The surface covered by this binder lay on a bacterial hydrolase, where largely nonpolar strand residues sat beside a short helix, with loops around them offering backbone groups and a few charges. Every structure here was predicted, and every effect on binding was estimated from those modelled interfaces, not measured.

The target sequence was: MISRLHRHDTALLIVDVQERLMPSIYEAEKVEKHCTLLAHAARQLQLPVVVTEQYPEKLGRTVPAILEAIDQLEPLPKTLFSACTPAVLETLRATSCSTILLCGVETHVCVLQTALDLLGHGFNVFVAYDAVSSRQESNKQVGWERMMRAGALPTSSESAIFELLREAGTPDFKALLPLLK

The starting minibinder, 65 residues long, was: SPFRRYLLYLIRYAARRGRFNAAAFLRLAPYMDAETRREVLEELERYEDKLDEFEEVIRELRKRQ

Structure prediction before any mutation:
Amino acid sequence: MISRLHRHDTALLIVDVQERLMPSIYEAEKVEKHCTLLAHAARQLQLPVVVTEQYPEKLGRTVPAILEAIDQLEPLPKTLFSACTPAVLETLRATSCSTILLCGVETHVCVLQTALDLLGHGFNVFVAYDAVSSRQESNKQVGWERMMRAGALPTSSESAIFELLREAGTPDFKALLPLLK
Amino acid sequence: SPFRRYLLYLIRYAARRGRFNAAAFLRLAPYMDAETRREVLEELERYEDKLDEFEEVIRELRKRQ
């Protein structure tokens, strides 16, 4: 059985992309850009979105570009490393989506533990490689490999967006194309 | 409740999609303060005829007042 991203069955989960954390992240600008791109795509395609913040009193708020893209939703604070808190889990279950598109930081801590929890709860999990990172590249690679071996599926921001779109020439395709260039 | 906007969004998403996991949604009820519960009930009532599951959730939330 080959899993695919389907726009009517996929929710986006953005983990801990926060102002005070991002300066220390390997390839932070690339990750922030791609998380923002995914947020805009989710809004255009009407995917459910959940955004989390680790200890925002210390690590700051979600970066402004993502806050603008998610518009009326507020980031959910947590102190667990996994974003799969009981409240987030039930929120995702309430969407009836079976697939989670996952991005954020850090790949080997919050993202990894979130992916493992989501897989354990029976979700299909896709991780966008260009939208995850860690303070050190070596830890990004460790976290990535752990998620893939656990059964999460690799994607990239552009690959995920085209997979969700499925065809060119639609109103959604035309609306998203400027963001992909 | 920090989840108010997500709860209202979930109702609108379910109405548009035609599917709703009422059991999962009801497990979020402990996170609703009185104002949030009132707003959730109002939103559910706007869409009551869309899904049988909305009627079930309305009934259960009113019982918990």

The binder met this surface with its first two helices and the loop between them. Each variant was made from, and compared with, the best design so far, which I'll call the parent sequence.

We began with binder leucine 10 to phenylalanine and leucine 28 to arginine, a large predicted loss. Leu10 had rested against Thr91, Ala94 and Thr95 on the target helix, and Leu28 against its Glu90. The variant could not be placed reliably, so neither the added bulk nor the new charge could be singled out.

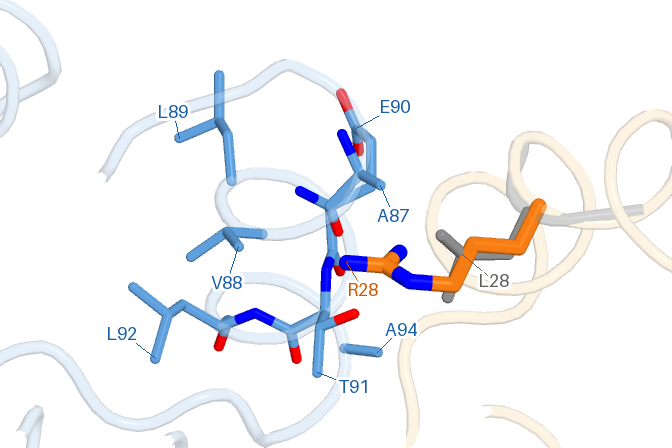
Leucine 28 to arginine is overlaid on the parent pose near target Glu90, with the old side chain gray, the new one orange and target residues blue. Here and below, any dashes link polar atoms that lie close in one sampled model; the text goes by what most predictions agree on, which may be fewer bonds.

Arginine 17 to histidine was predicted to diminish binding sharply. The arginine had formed a salt bridge with target Asp9 and hydrogen bonds to the target backbone at His8, Thr95 and Ser96. Histidine merely leaned on target Gln46, probably because a short, mostly neutral ring could not reproduce that network.

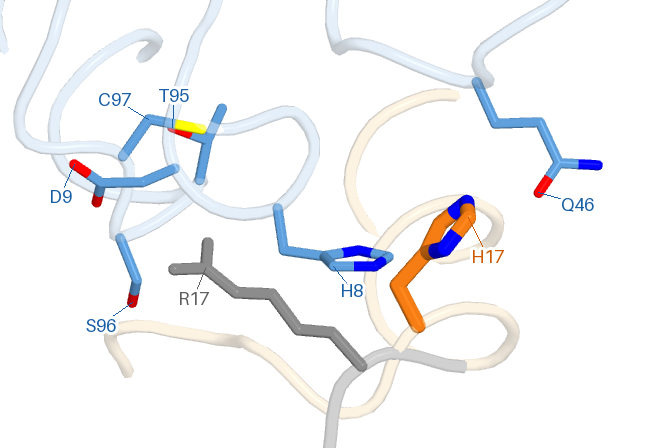
Arginine 17 to histidine is shown with target His8, Asp9 and Gln46.

The next variant combined tyrosine 6 to leucine, tyrosine 9 to methionine, tyrosine 13 to methionine and leucine 28 to glutamate, for a large predicted loss. It removed the hydroxyls through which Tyr6 and Tyr9 had bonded to the target backbone, and put an acid at a position facing target Glu90. Either could have hurt, but no dependable pose emerged.

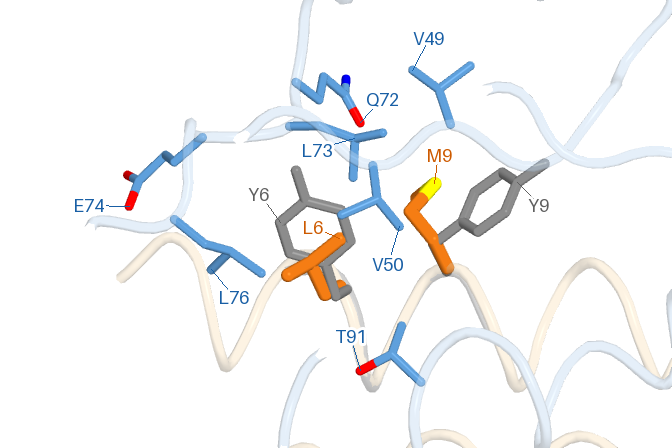
Tyrosine 6 to leucine and tyrosine 9 to methionine are overlaid on the parent pose near target Val50, Leu73 and Glu74.

Tyrosine 6 to histidine, arginine 17 to asparagine, arginine 27 to lysine and leucine 28 to isoleucine together gave another large predicted loss. Tyr6 had nestled among target Val50, Leu73 and Leu76, while Arg17 and Arg27 had paired with target Asp9 and Glu90. With the variant's placement uncertain, the cause stayed unresolved.

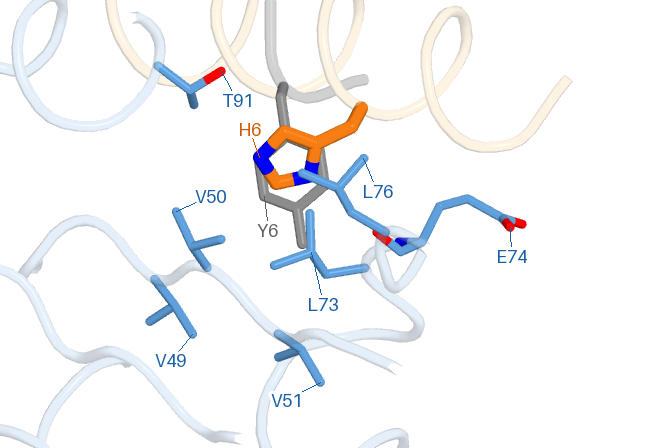
Tyrosine 6 to histidine appears among target Val50, Val51, Leu73 and Leu76.

Tyrosine 9 to glutamine with phenylalanine 20 to leucine was predicted to boost binding. Gln9 stayed against target Pro48, added Leu73, and moved its hydrogen bond from the target backbone at Leu47 to Val49, perhaps because a flexible amide suited that strand. Position 20 only grazed the target either way, while binder Tyr13 and Asn21 gained bonds to the target backbone. Both mutations entered the parent sequence, their separate contributions unknown.

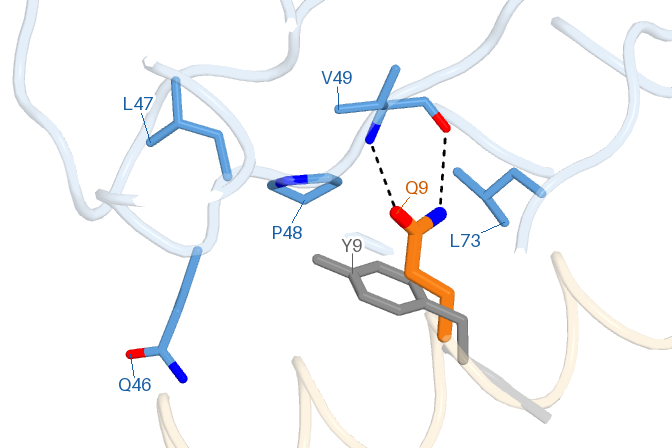
Tyrosine 9 to glutamine is shown beside target Leu47, Pro48, Val49 and Leu73.

Leucine 10 to isoleucine brought a predicted gain and was carried forward. Isoleucine still touched target Thr91 and Ala94 but gave up Thr95. Its branching near the backbone may have fitted the target helix better, though the contacts alone did not explain the gain.

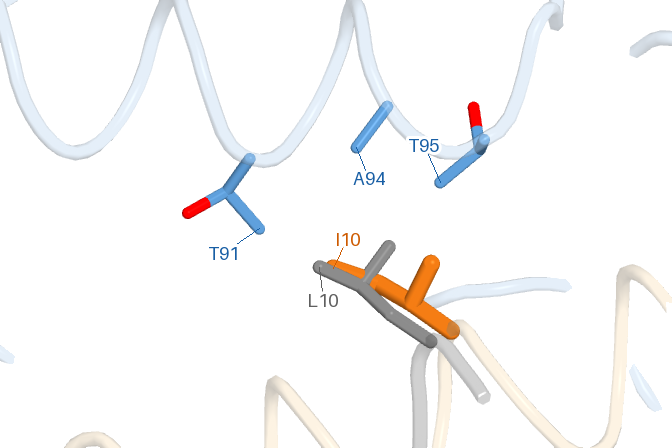
Leucine 10 to isoleucine faces target Thr91, Ala94 and Thr95.

With arginine 16 to asparagine and arginine 17 to tyrosine came a predicted loss. Asn16 scarcely reached target Gln46, where arginine had rested. Tyr17 found hydrogen bonds to target Arg7 and the Leu45 backbone but surrendered the Asp9 salt bridge. Binder Arg19 took over that bridge, so pairing with Asp9 was apparently not enough.

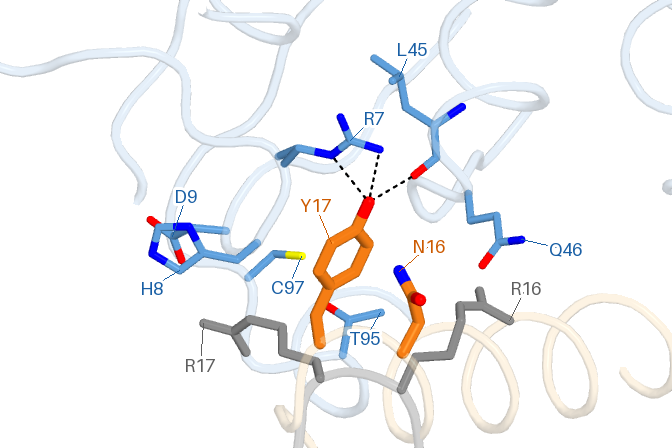
Arginine 16 to asparagine and arginine 17 to tyrosine appear with target Arg7, His8, Asp9 and Gln46.

Phenylalanine 3 to tyrosine left predicted binding about the same, and the parent sequence stood. Both rings lay against target Leu76 and Ala87, and the hydroxyl found no new partner.

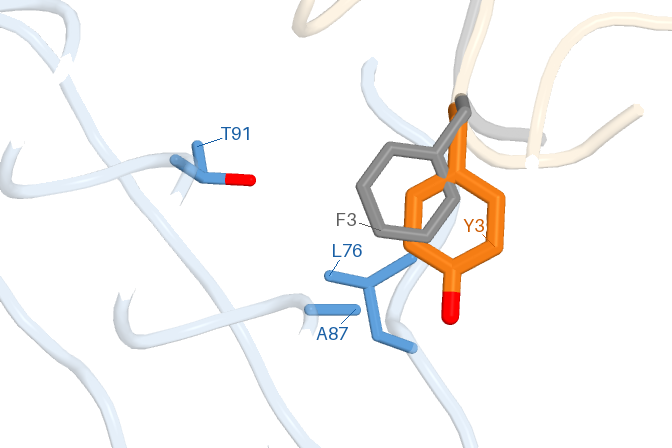
Phenylalanine 3 to tyrosine is shown with target Leu76 and Ala87.

Then came tyrosine 6 to glutamine, glutamine 9 to tyrosine, isoleucine 10 to leucine and leucine 20 to phenylalanine, a predicted loss. Gln6 bonded to the target backbone at Val49 and touched Thr91, but lacked tyrosine's nonpolar packing and its bonds to the target backbone at Val51 and Glu74. Since the other three mutations undid earlier gains, position 6 could not take all the blame.

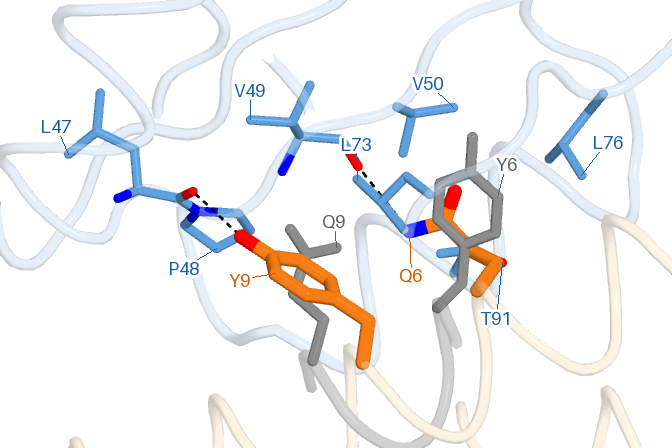
Tyrosine 6 to glutamine and glutamine 9 to tyrosine appear near target Pro48, Val49, Val50 and Leu73.

Phenylalanine 25 to isoleucine, in the binder's second helix, was predicted to diminish binding. The ring had pressed on target Ala94, which isoleucine hardly reached, and binder Asn21 lost its backbone hydrogen bond to that alanine. The larger side chain may have helped seat the neighbouring binder loop.

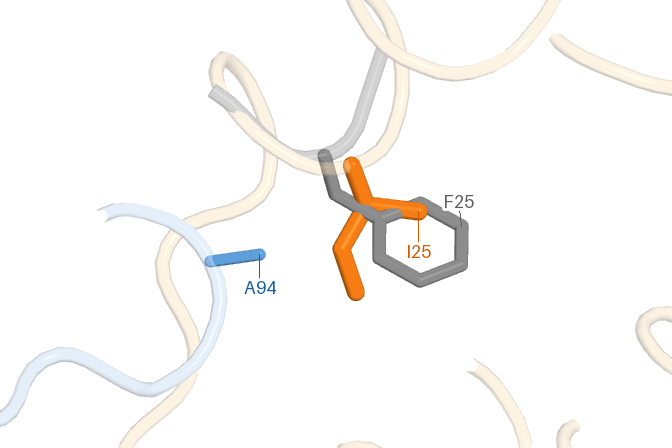
Phenylalanine 25 to isoleucine is shown opposite target Ala94.

Arginine 5 to asparagine made no appreciable predicted difference and was not kept. Asparagine preserved the contact with target Gln72, bonded to its backbone and touched target Leu73. Extra contacts, then, did not automatically make a better design.

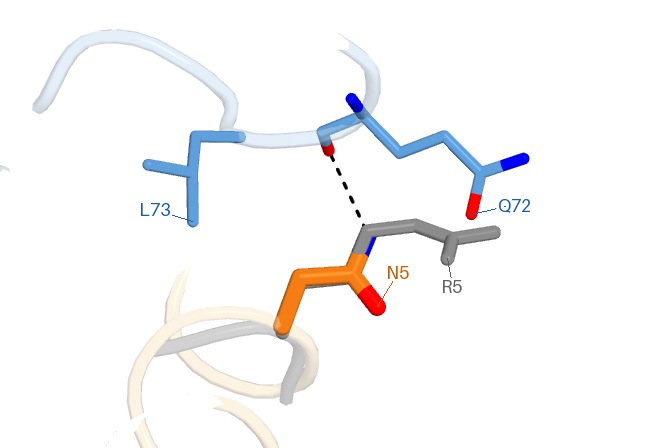
Arginine 5 to asparagine appears beside target Gln72 and Leu73.

Proline 2 to histidine with alanine 24 to isoleucine produced a large predicted loss. His2 traded packing against target Glu74 and Leu76 for a hydrogen bond to Glu74, while Ile24 met the same target Arg93 and Ala94 as alanine had. Lost proline rigidity or crowding at position 24 could have been responsible.

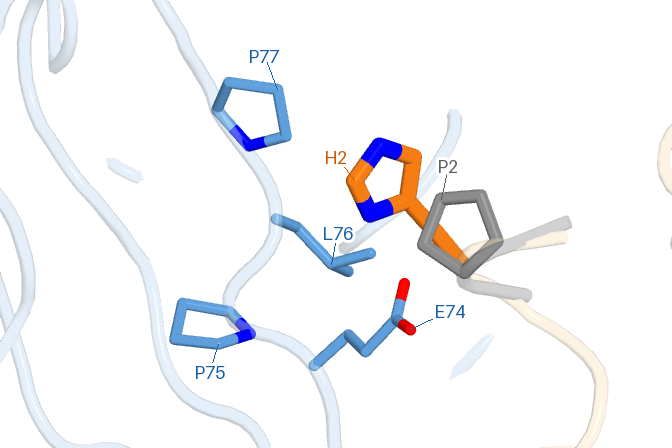
Proline 2 to histidine is shown with target Glu74, Pro75 and Leu76.

Arginine 5 to glycine, tyrosine 13 to tryptophan, arginine 17 to asparagine and arginine 19 to lysine were together predicted to boost binding. Trp13 kept tyrosine's contacts with target Pro48, Thr95 and Cys97, spread onto His8, Gln46 and Leu47, and bonded to the target backbone at Thr95 instead of His8. Asn17 hydrogen-bonded to target His8, while Lys19 took over the Asp9 salt bridge and the His8 backbone bond from Arg17. Gly5 made almost no contact. The broad indole plausibly bridged the target's loops better, but no mutation was tested alone. All four joined the parent sequence.

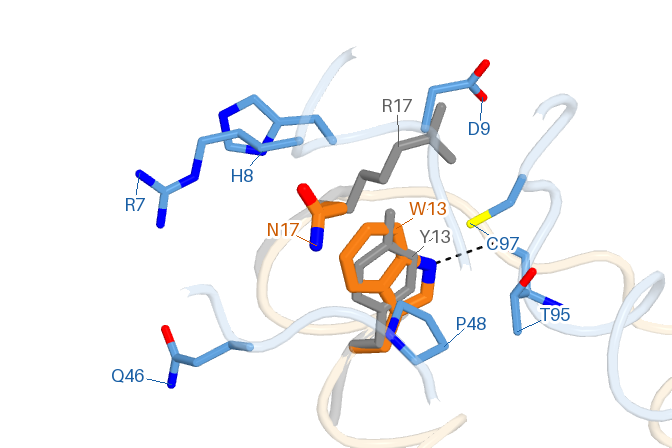
Tyrosine 13 to tryptophan and arginine 17 to asparagine appear among target His8, Asp9, Pro48 and Thr95.

Phenylalanine 3 to glutamine with isoleucine 10 to valine was roughly neutral in the predictions and was not adopted. Gln3 exchanged packing on target Leu76 and Ala87 for a hydrogen bond to Thr91, which the smaller Val10 no longer touched. These changes may have offset each other.

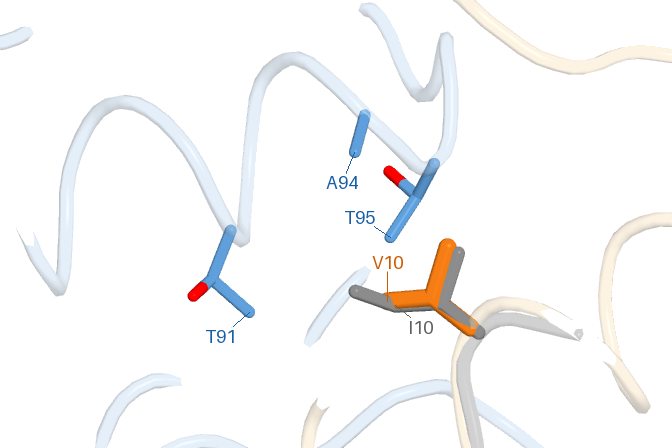
Isoleucine 10 to valine faces target Thr91, Ala94 and Thr95.

Phenylalanine 3 to tyrosine, now in the newer parent sequence, again left predicted binding essentially unchanged. The ring still covered target Leu76 and Ala87, although binder Pro2 slipped off Leu76. Phenylalanine stayed.

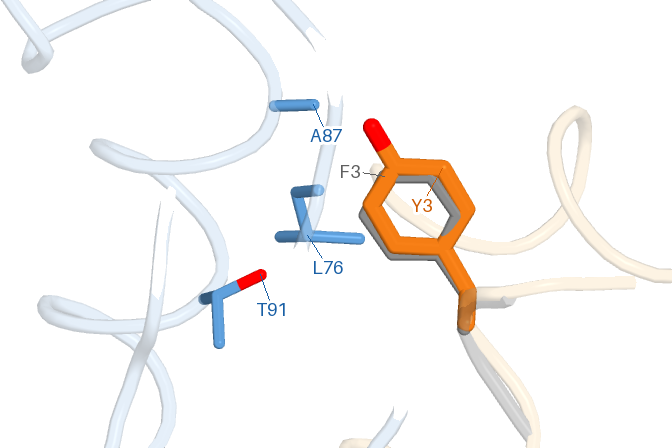
Phenylalanine 3 to tyrosine appears with target Leu76, Ala87 and Thr91.

Combining glutamine 9 to tyrosine, isoleucine 10 to serine, tryptophan 13 to isoleucine and leucine 28 to lysine was predicted to diminish binding greatly. Gone were the amide that bonded to target Val49, the broad indole, and two nonpolar side chains facing the target helix. Lost packing was a plausible cause, but there was no trustworthy pose to check.

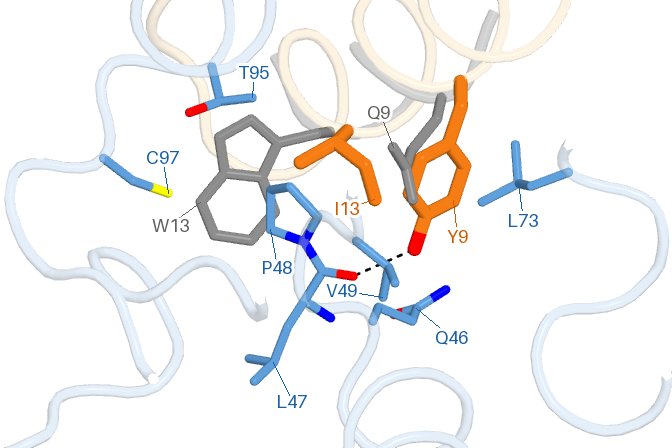
Tryptophan 13 to isoleucine and glutamine 9 to tyrosine are shown with target Pro48, Val49, Thr95 and Cys97.

The best design overall thus carried Gly5, Gln9, Ile10, Trp13, Asn17, Lys19 and Leu20. It showed a large predicted gain over the start, with a confidently modelled interface.

Its sequence was: SPFRGYLLQIIRWAARNGKLNAAAFLRLAPYMDAETRREVLEELERYEDKLDEFEEVIRELRKRQ

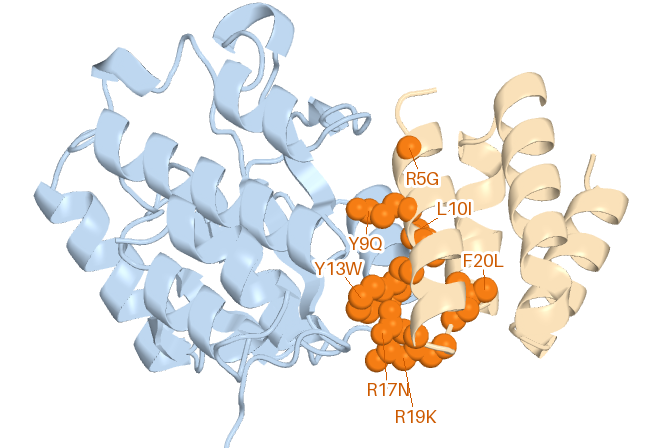
The final complex is shown with the target pale blue, the binder pale orange and side chains that differ from the start as orange spheres.

So what did this target want? Along the binder's first helix, the predictions favored side chains that both packed and hydrogen-bonded to the target backbone: tyrosine at 6, glutamine at 9 and tryptophan at 13. Against the target helix they preferred isoleucine to leucine at 10, and phenylalanine to isoleucine at 25. In the favored design, Asn17 and Lys19 supplied polar and positive partners for target His8 and Asp9, Asn21 bonded to the backbone of target Ala94, and Arg27 paired with target Glu90. Binder positions 3 and 5 were forgiving.

The predictions argued against histidine at 17 and, less certainly because the mutations came in groups, against replacing Tyr6, putting a charge at 28, or changing Pro2 and Ala24 together.